Ranking nanobody variants against a DUF4325 domain-containing protein

Our target is a DUF4325 domain-containing protein: MVTLTIKELIKNFSNDNEAGEILFEQLRHHFNTNTVVTISFKGISEVSSSFVNSAFINLLSYYNFDFIKNQLKIINSTKQINDLIKQRFSFEVSKQATT

Our starting nanobody, numbered sequentially along its chain, is: EVQLVESGGGLVQPGGSLTLSCAASGFTSSNSFSAWYRQAPGKKRELVAGITSRGQAFYMDSVKGRFTISRDNAKNSVYLQMNSLRAEDTAVYYCARYRSSSGGQLPKEHWGQGTLVTVSS

Here is the predicted structure of the unmutated complex.
Amino acid sequence: MVTLTIKELIKNFSNDNEAGEILFEQLRHHFNTNTVVTISFKGISEVSSSFVNSAFINLLSYYNFDFIKNQLKIINSTKQINDLIKQRFSFEVSKQATT
Amino acid sequence: EVQLVESGGGLVQPGGSLTLSCAASGFTSSNSFSAWYRQAPGKKRELVAGITSRGQAFYMDSVKGRFTISRDNAKNSVYLQMNSLRAEDTAVYYCARYRSSSGGQLPKEHWGQGTLVTVSS
């Protein structure tokens, strides 16, 4: 199990797709070794769709949702962060199921 | 079609240095994210280092302090300077590149053919 604190990993958190790309690559690295990753949002109160899409949603290109649920944990988040992540995953997973 | 060509691999002694290059042709933009991966025999391909389209570099712990990633947008190229090489750095090194996007579209990844780095005494 590995804990990644976003503000430590991404020195100048830009809350956009570029910040998400850094986190995405770290997640892929650990997921490919079957390592559970805990993401800490300490010091961050809200996130953008661009960040969530690039960091988390793009994982669906490589991993099924059940795998992501088991390997990804979130701590020190806010309601806005949790709701946006849940909404984005729910929408994308629904799309995959209906086609 | 996009092509990525790695070069600069070879045989080197422990403690030695190599510079890898990754040149792109075809579809390529300065807004791309680039990364170096490596794969040792019998192991899974692992991330080594990456650089964002704005030039922010990051490194995996195994290479931090020894490797430096850089980019030259005018030459459409990405480099990996490898110093203080160790036997465990022996692998085929691949560059990867994909478009930096805020639109939520799935990235299209492009990979090079790989360049072999052998570190042996």

Every structure and binding effect here is a computed estimate that only experiments could confirm.

We begin with Ser100Arg, which is expected to leave the complex about as strong as before. In the starting design, Ser100 of the binder's CDR3 loop hydrogen-bonds to the target's Asn17 and Glu21. Arginine might seem a natural partner for that glutamate, but it only grazes it, and the binder's Tyr37 loses its hydrogen bond to target Arg28. The contacts don't explain why these losses cost so little. The starting design remains the current lead.

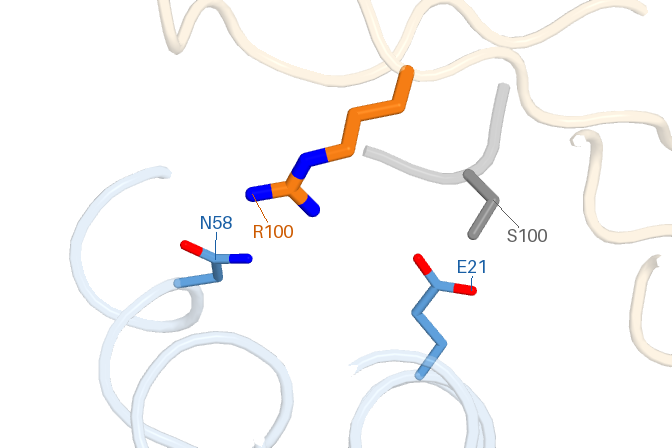
Ser100Arg is shown near target Glu21 and Asn58, with the old side chain gray, the new one orange and target residues blue. Throughout, dashed lines are the polar contacts of just the one model drawn; the text counts only contacts that most of the models share.

In simulations, the Ser100Asn mutant is predicted to bind about as favorably as the current lead. Asparagine rests against target Glu21 without serine's hydrogen bonds, and the binder's Tyr37 again lets go of target Arg28. Those bonds appear dispensable, but with nothing gained, we keep serine.

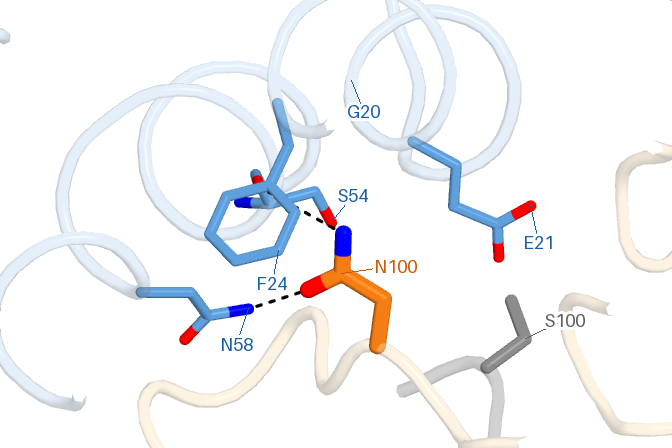
Ser100Asn is shown with target Glu21, Phe24, Ser54 and Asn58.

In silico, the affinity of Arg54His+Ser100Glu+Ser102His declines relative to the current lead. Arg54, in CDR2, normally forms salt bridges with the target's Asp16 and Glu18, while Ser102, in CDR3, lies against target Ser50. The mutant cannot be placed reliably, so its contacts are unknown. Plausibly, removing a positive charge and adding a negative one near target Glu21 suits this acidic surface poorly.

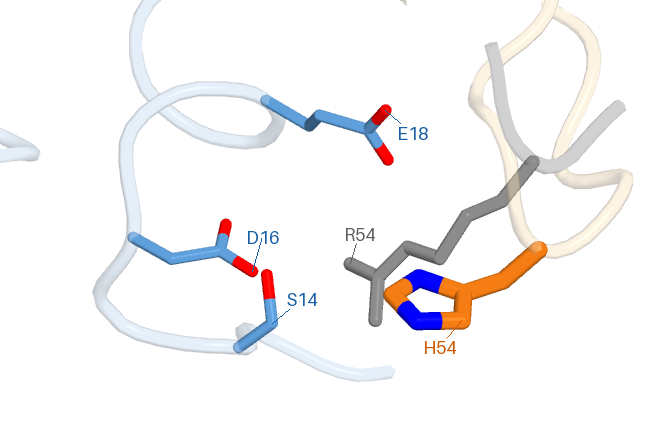
Arg54His is shown with target Ser14, Asp16 and Glu18.

Predicted affinity for Thr52Lys+Tyr98Asn+Ser100His goes down. In the current lead, Thr52 of CDR2 hydrogen-bonds to target Glu18 and touches Ile22, while Tyr98 of CDR3 hydrogen-bonds to target Glu25 and leans on it. Together with the change at 100, these swaps may loosen both loops' hold on the same helix, but we have no trustworthy pose and cannot single out a cause.

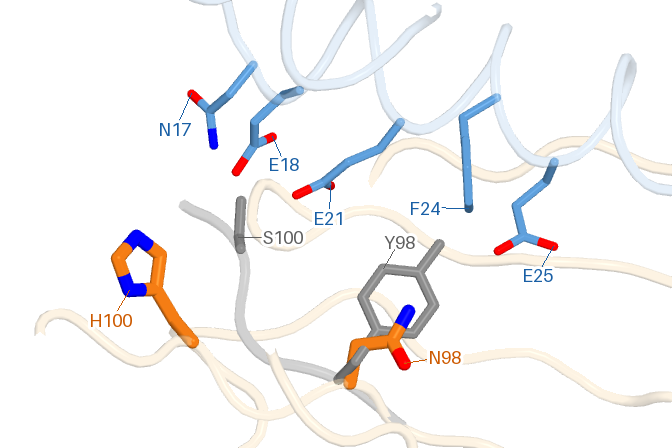
Tyr98Asn and Ser100His are shown with target Asn17, Glu21, Phe24 and Glu25.

When we assess Gly103Ser, the binder is predicted to outperform the current lead. The glycine, in CDR3, makes no lasting target contact, and serine only brushes the target's Asn53 and Arg88. Elsewhere, binder Thr52 settles against target Glu18, binder Ser53 moves its hydrogen bond from target Glu18 to Glu21, and binder Tyr98 stops leaning on target Glu25. Since serine is less flexible than glycine, the gain may come from a steadier loop. This mutant becomes the current lead.

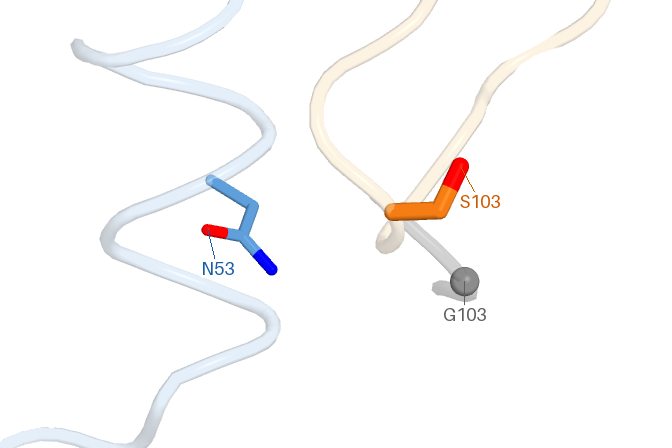
Gly103Ser is shown with target Asn53.

What Phe33Gln does to predicted binding is essentially nothing. In CDR1, the phenylalanine ring lies against the target's Glu21 and Glu25. Glutamine stays against Glu21 and hydrogen-bonds to its backbone and to Glu25. Meanwhile, CDR3 loses contacts with target Asn17, Ser50 and Asn53, so gains and losses may cancel. We keep phenylalanine.

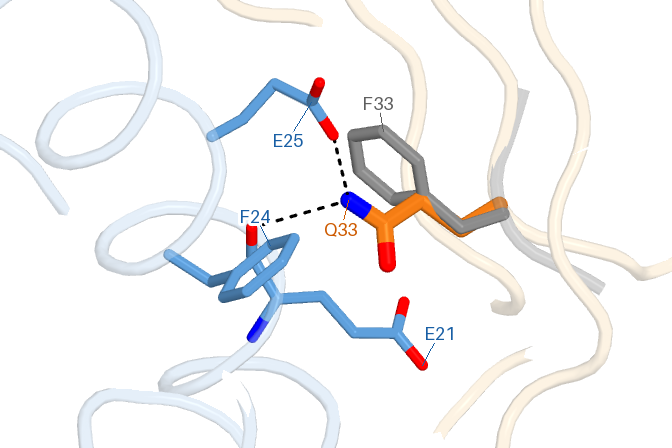
Phe33Gln is shown with target Glu21, Phe24 and Glu25.

Next, Ser100Thr is expected to leave the strength of the complex about unchanged. Threonine retains a hydroxyl, and it keeps serine's hydrogen bond and packing with target Glu21 while dropping the bond to Asn17. Nearby, binder Tyr98 shifts its packing from target Phe24 to Glu25. Position 100 again looks tolerant, and the current lead stands.

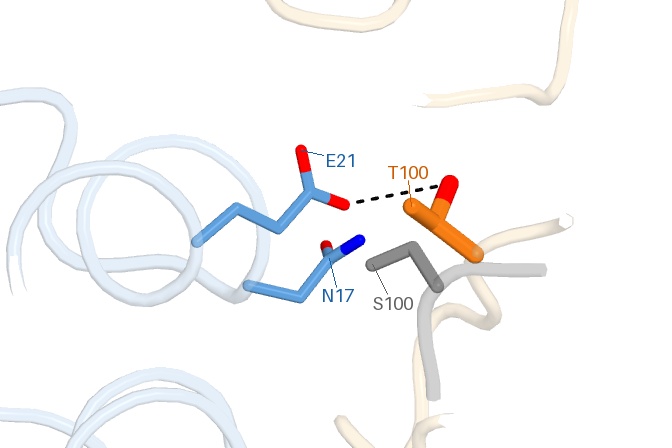
Ser100Thr is shown with target Asn17 and Glu21.

In simulations, the Thr52Lys mutant is predicted to bind far less favorably than the current lead. Threonine fits against the target's Glu18 and Ile22, offering a hydroxyl to the glutamate, whereas lysine yields no dependable pose. You might expect a positive charge to help among so many acidic residues. The likely lesson is that fit comes first, and this spot has no room for a long side chain.

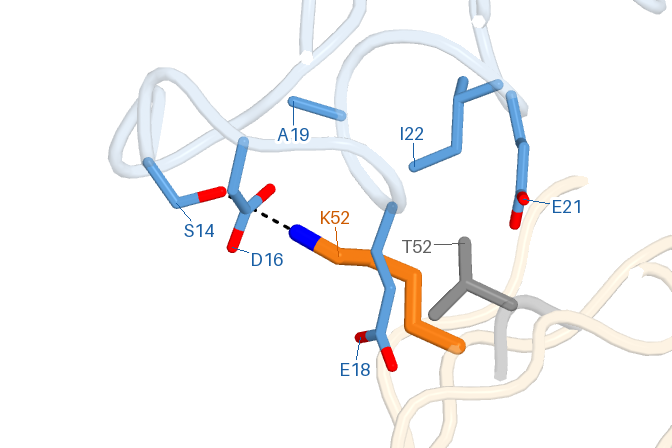
Thr52Lys is shown with target Asp16, Glu18, Glu21 and Ile22.

In silico, the affinity of Thr52Arg+Arg54Tyr+Phe58Met falls far below that of the current lead. These CDR2 swaps replace the compact threonine, the arginine that pairs with target Asp16 and Glu18, and the ring that covers target Ile22 and Glu25. The new arrangement is too uncertain to read. Crowding at 52 would agree with the lysine result, although any of the swaps could contribute.

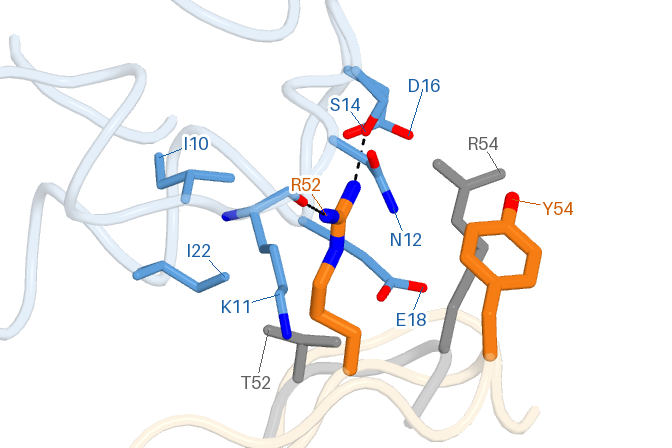
Thr52Arg and Arg54Tyr are shown with target Ser14, Asp16, Glu18 and Ile22.

Predicted affinity for Thr52Lys+Ser101Asn+Glu109Trp goes down sharply. In the current lead's CDR3, Ser101 lightly touches target Ser54 and Asn58, while Glu109 forms a salt bridge with target Arg28 and a hydrogen bond with Tyr62. Tryptophan cannot supply that salt bridge, and no reliable pose emerges. But Thr52Lys causes a large drop alone, so we learn little about its companions.

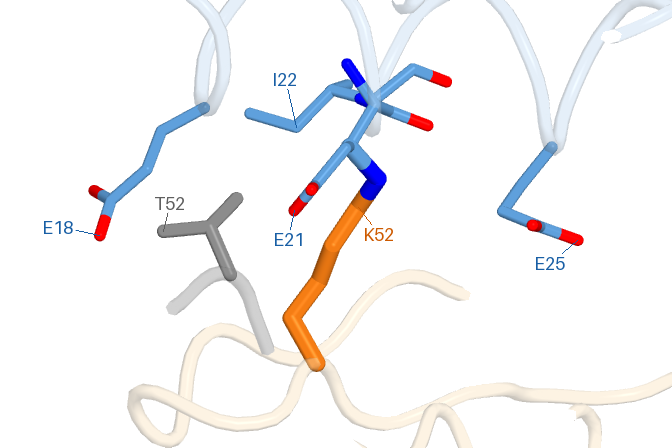
Thr52Lys is shown with target Glu18, Glu21, Ile22 and Glu25.

When we assess Ser101Gly, the binder is predicted to underperform the current lead. The residue itself merely trades a glancing contact with target Ser54 and Asn58 for one with Asn17. Its neighbors lose more: Ser100 gives up its hydrogen bond to target Asn17, and Ser102 loses its packing against target Ser50 and its backbone bond to Asn53. As at 103, glycine may leave this loop too mobile.

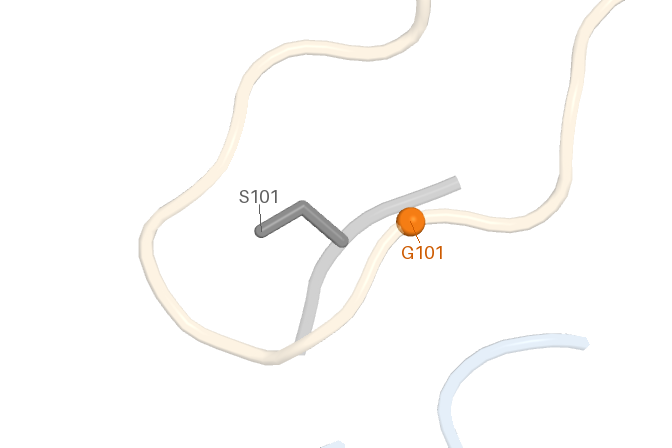
Ser101Gly is shown with no target residue close enough to draw.

What Phe33Glu+Phe58Asn+Tyr98Asp does to predicted binding is reduce it greatly. The original aromatic side chains, from CDR1, CDR2 and CDR3, gather around target Glu25 and between them also touch Glu21, Ile22 and Phe24. The mutant strips away those rings and brings carboxylates toward the target's glutamates. Lost packing and charge repulsion are reasonable suspects, though there is no credible pose to check them against.

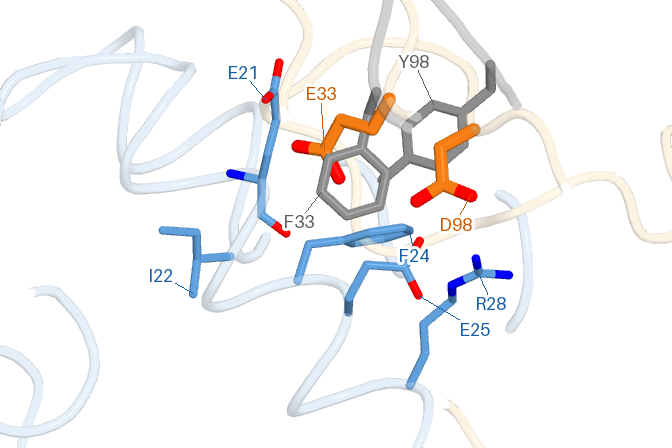
Tyr98Asp and Phe33Glu are shown with target Glu21, Phe24, Glu25 and Arg28.

Now take Tyr98Arg+Ser100Thr+Ser102Pro, which is expected to strengthen the complex. Arg98 keeps tyrosine's contact with target Phe24 and replaces the hydrogen bond to Glu25 with a salt bridge, although it sits near the target's positive Arg28. Thr100 holds on to target Glu21 but not Asn17. Pro102 makes a backbone hydrogen bond to target Ser50 in place of serine's to Asn53, and the surrounding loop gains backbone bonds to target Asn17, Asn53 and Asn58. The salt bridge is an appealing explanation, but this mutant alone cannot apportion credit. All three swaps pass into the current lead.

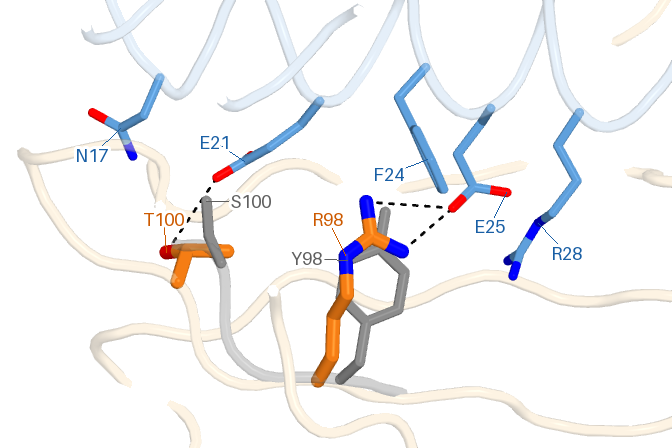
Tyr98Arg and Ser100Thr are shown with target Glu21, Phe24, Glu25 and Arg28.

In simulations, Gly55His+Phe58Lys+Pro107Leu is predicted to bind less favorably than the current lead. Position 55, in CDR2, has no persistent target contact before or after. Lys58 leaves the ring's place on target Ile22 and Glu25 for Leu9, and Leu107, in CDR3, loses proline's contact with target Asn58. Binder Thr52 also parts from target Glu18. These losses apparently outweigh new contacts made by binder Ser53 and Arg98.

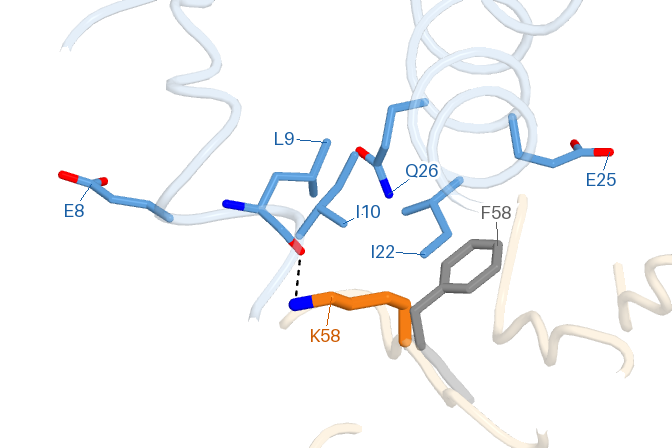
Phe58Lys is shown with target Leu9, Ile22, Glu25 and Gln26.

In silico, the affinity of Ser53Ala+Gln56Leu+Gln105Gly is on par with the current lead. In CDR2, Ala53 gives up hydrogen bonding to target Glu21 and just skims Glu18, while Leu56 loses a bond to the backbone of target Lys11 but stays against Ile22. Position 105, in CDR3, hardly reaches target Asn58 either way. These polar side chains seem replaceable, perhaps helped by a new bond from binder Arg54 to target Ser14. We carry none of the swaps forward.

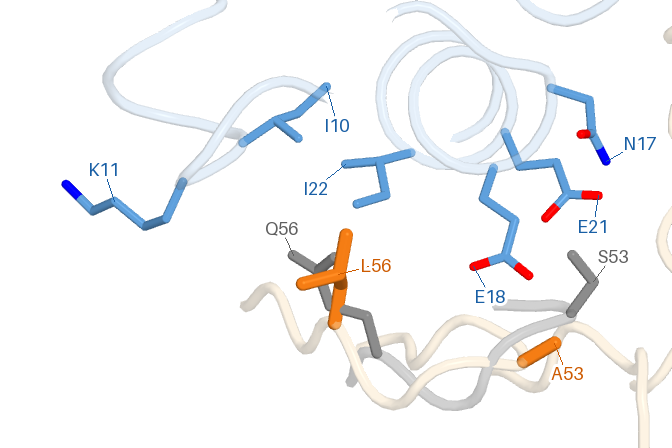
Gln56Leu and Ser53Ala are shown with target Lys11, Glu18, Glu21 and Ile22.

Predicted affinity for Phe58Tyr goes down. Tyrosine adds only a hydroxyl, and the ring still meets target Ile22, but it no longer lies against Glu25. The polar tip may be hard to accommodate without shifting the ring, so phenylalanine stays.

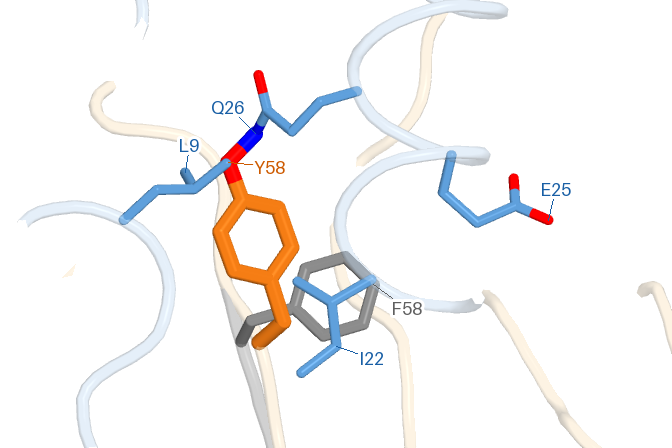
Phe58Tyr is shown with target Leu9, Ile22, Glu25 and Gln26.

When we assess Pro102Ser, the binder is predicted to outperform the current lead. Proline's backbone bond to target Ser50 gives way to one with Asn53, and the restored serine nestles against target Asn17 and Ser50. Binder Ser101 and Gln105 gain backbone bonds to target Ser54 and Asn58 respectively, as binder Ser103 and Gly104 lose theirs, and binder Leu106 reaches target Ser61. Proline may have held the loop in a less suitable shape, which reminds us that a successful combination can carry an unhelpful swap. We keep the serine.

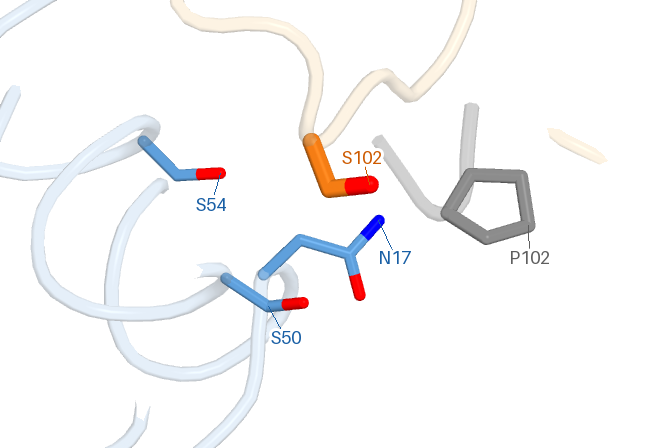
Pro102Ser is shown with target Asn17, Ser50 and Ser54.

That makes Tyr98Arg+Ser100Thr+Gly103Ser our best design overall, predicted to bind far better than the start, with moderate confidence in its modelled interface. Its sequence is: EVQLVESGGGLVQPGGSLTLSCAASGFTSSNSFSAWYRQAPGKKRELVAGITSRGQAFYMDSVKGRFTISRDNAKNSVYLQMNSLRAEDTAVYYCARRRTSSSGQLPKEHWGQGTLVTVSS

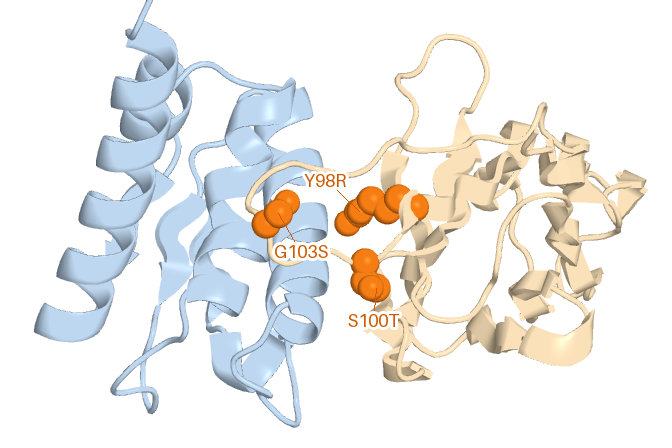
The whole final complex is shown with the target pale blue, the binder pale orange, and the side chains of Tyr98Arg, Ser100Thr and Gly103Ser as orange spheres.

So what does this target want? The predictions favor well-placed positive charge on its acidic face, with binder Arg54 at target Asp16 and Glu18, and binder Arg98 at target Glu25. Arg54 is only ever swapped in combination, so its role is inferred. The case for Arg98 is firmer, since it alone separates the best design from the neutral Ser100Thr mutant. Around target Ile22, the predictions favor a compact threonine at binder position 52 and phenylalanine at 58. The binder's Tyr37 and Glu109 engage target Arg28, though neither is tested alone.

In CDR3, the predictions favor serines at 101 through 103, apparently to shape a loop whose backbone can bond with the target's Asn53, Ser54 and Asn58. Binder positions 33, 53, 56, 100 and 105 allow some latitude. The swaps to avoid are a long, charged side chain at 52, tyrosine at 58, glycine at 101 or 103, proline at 102 and, more tentatively, new acidic residues facing the target's Glu21 and Glu25.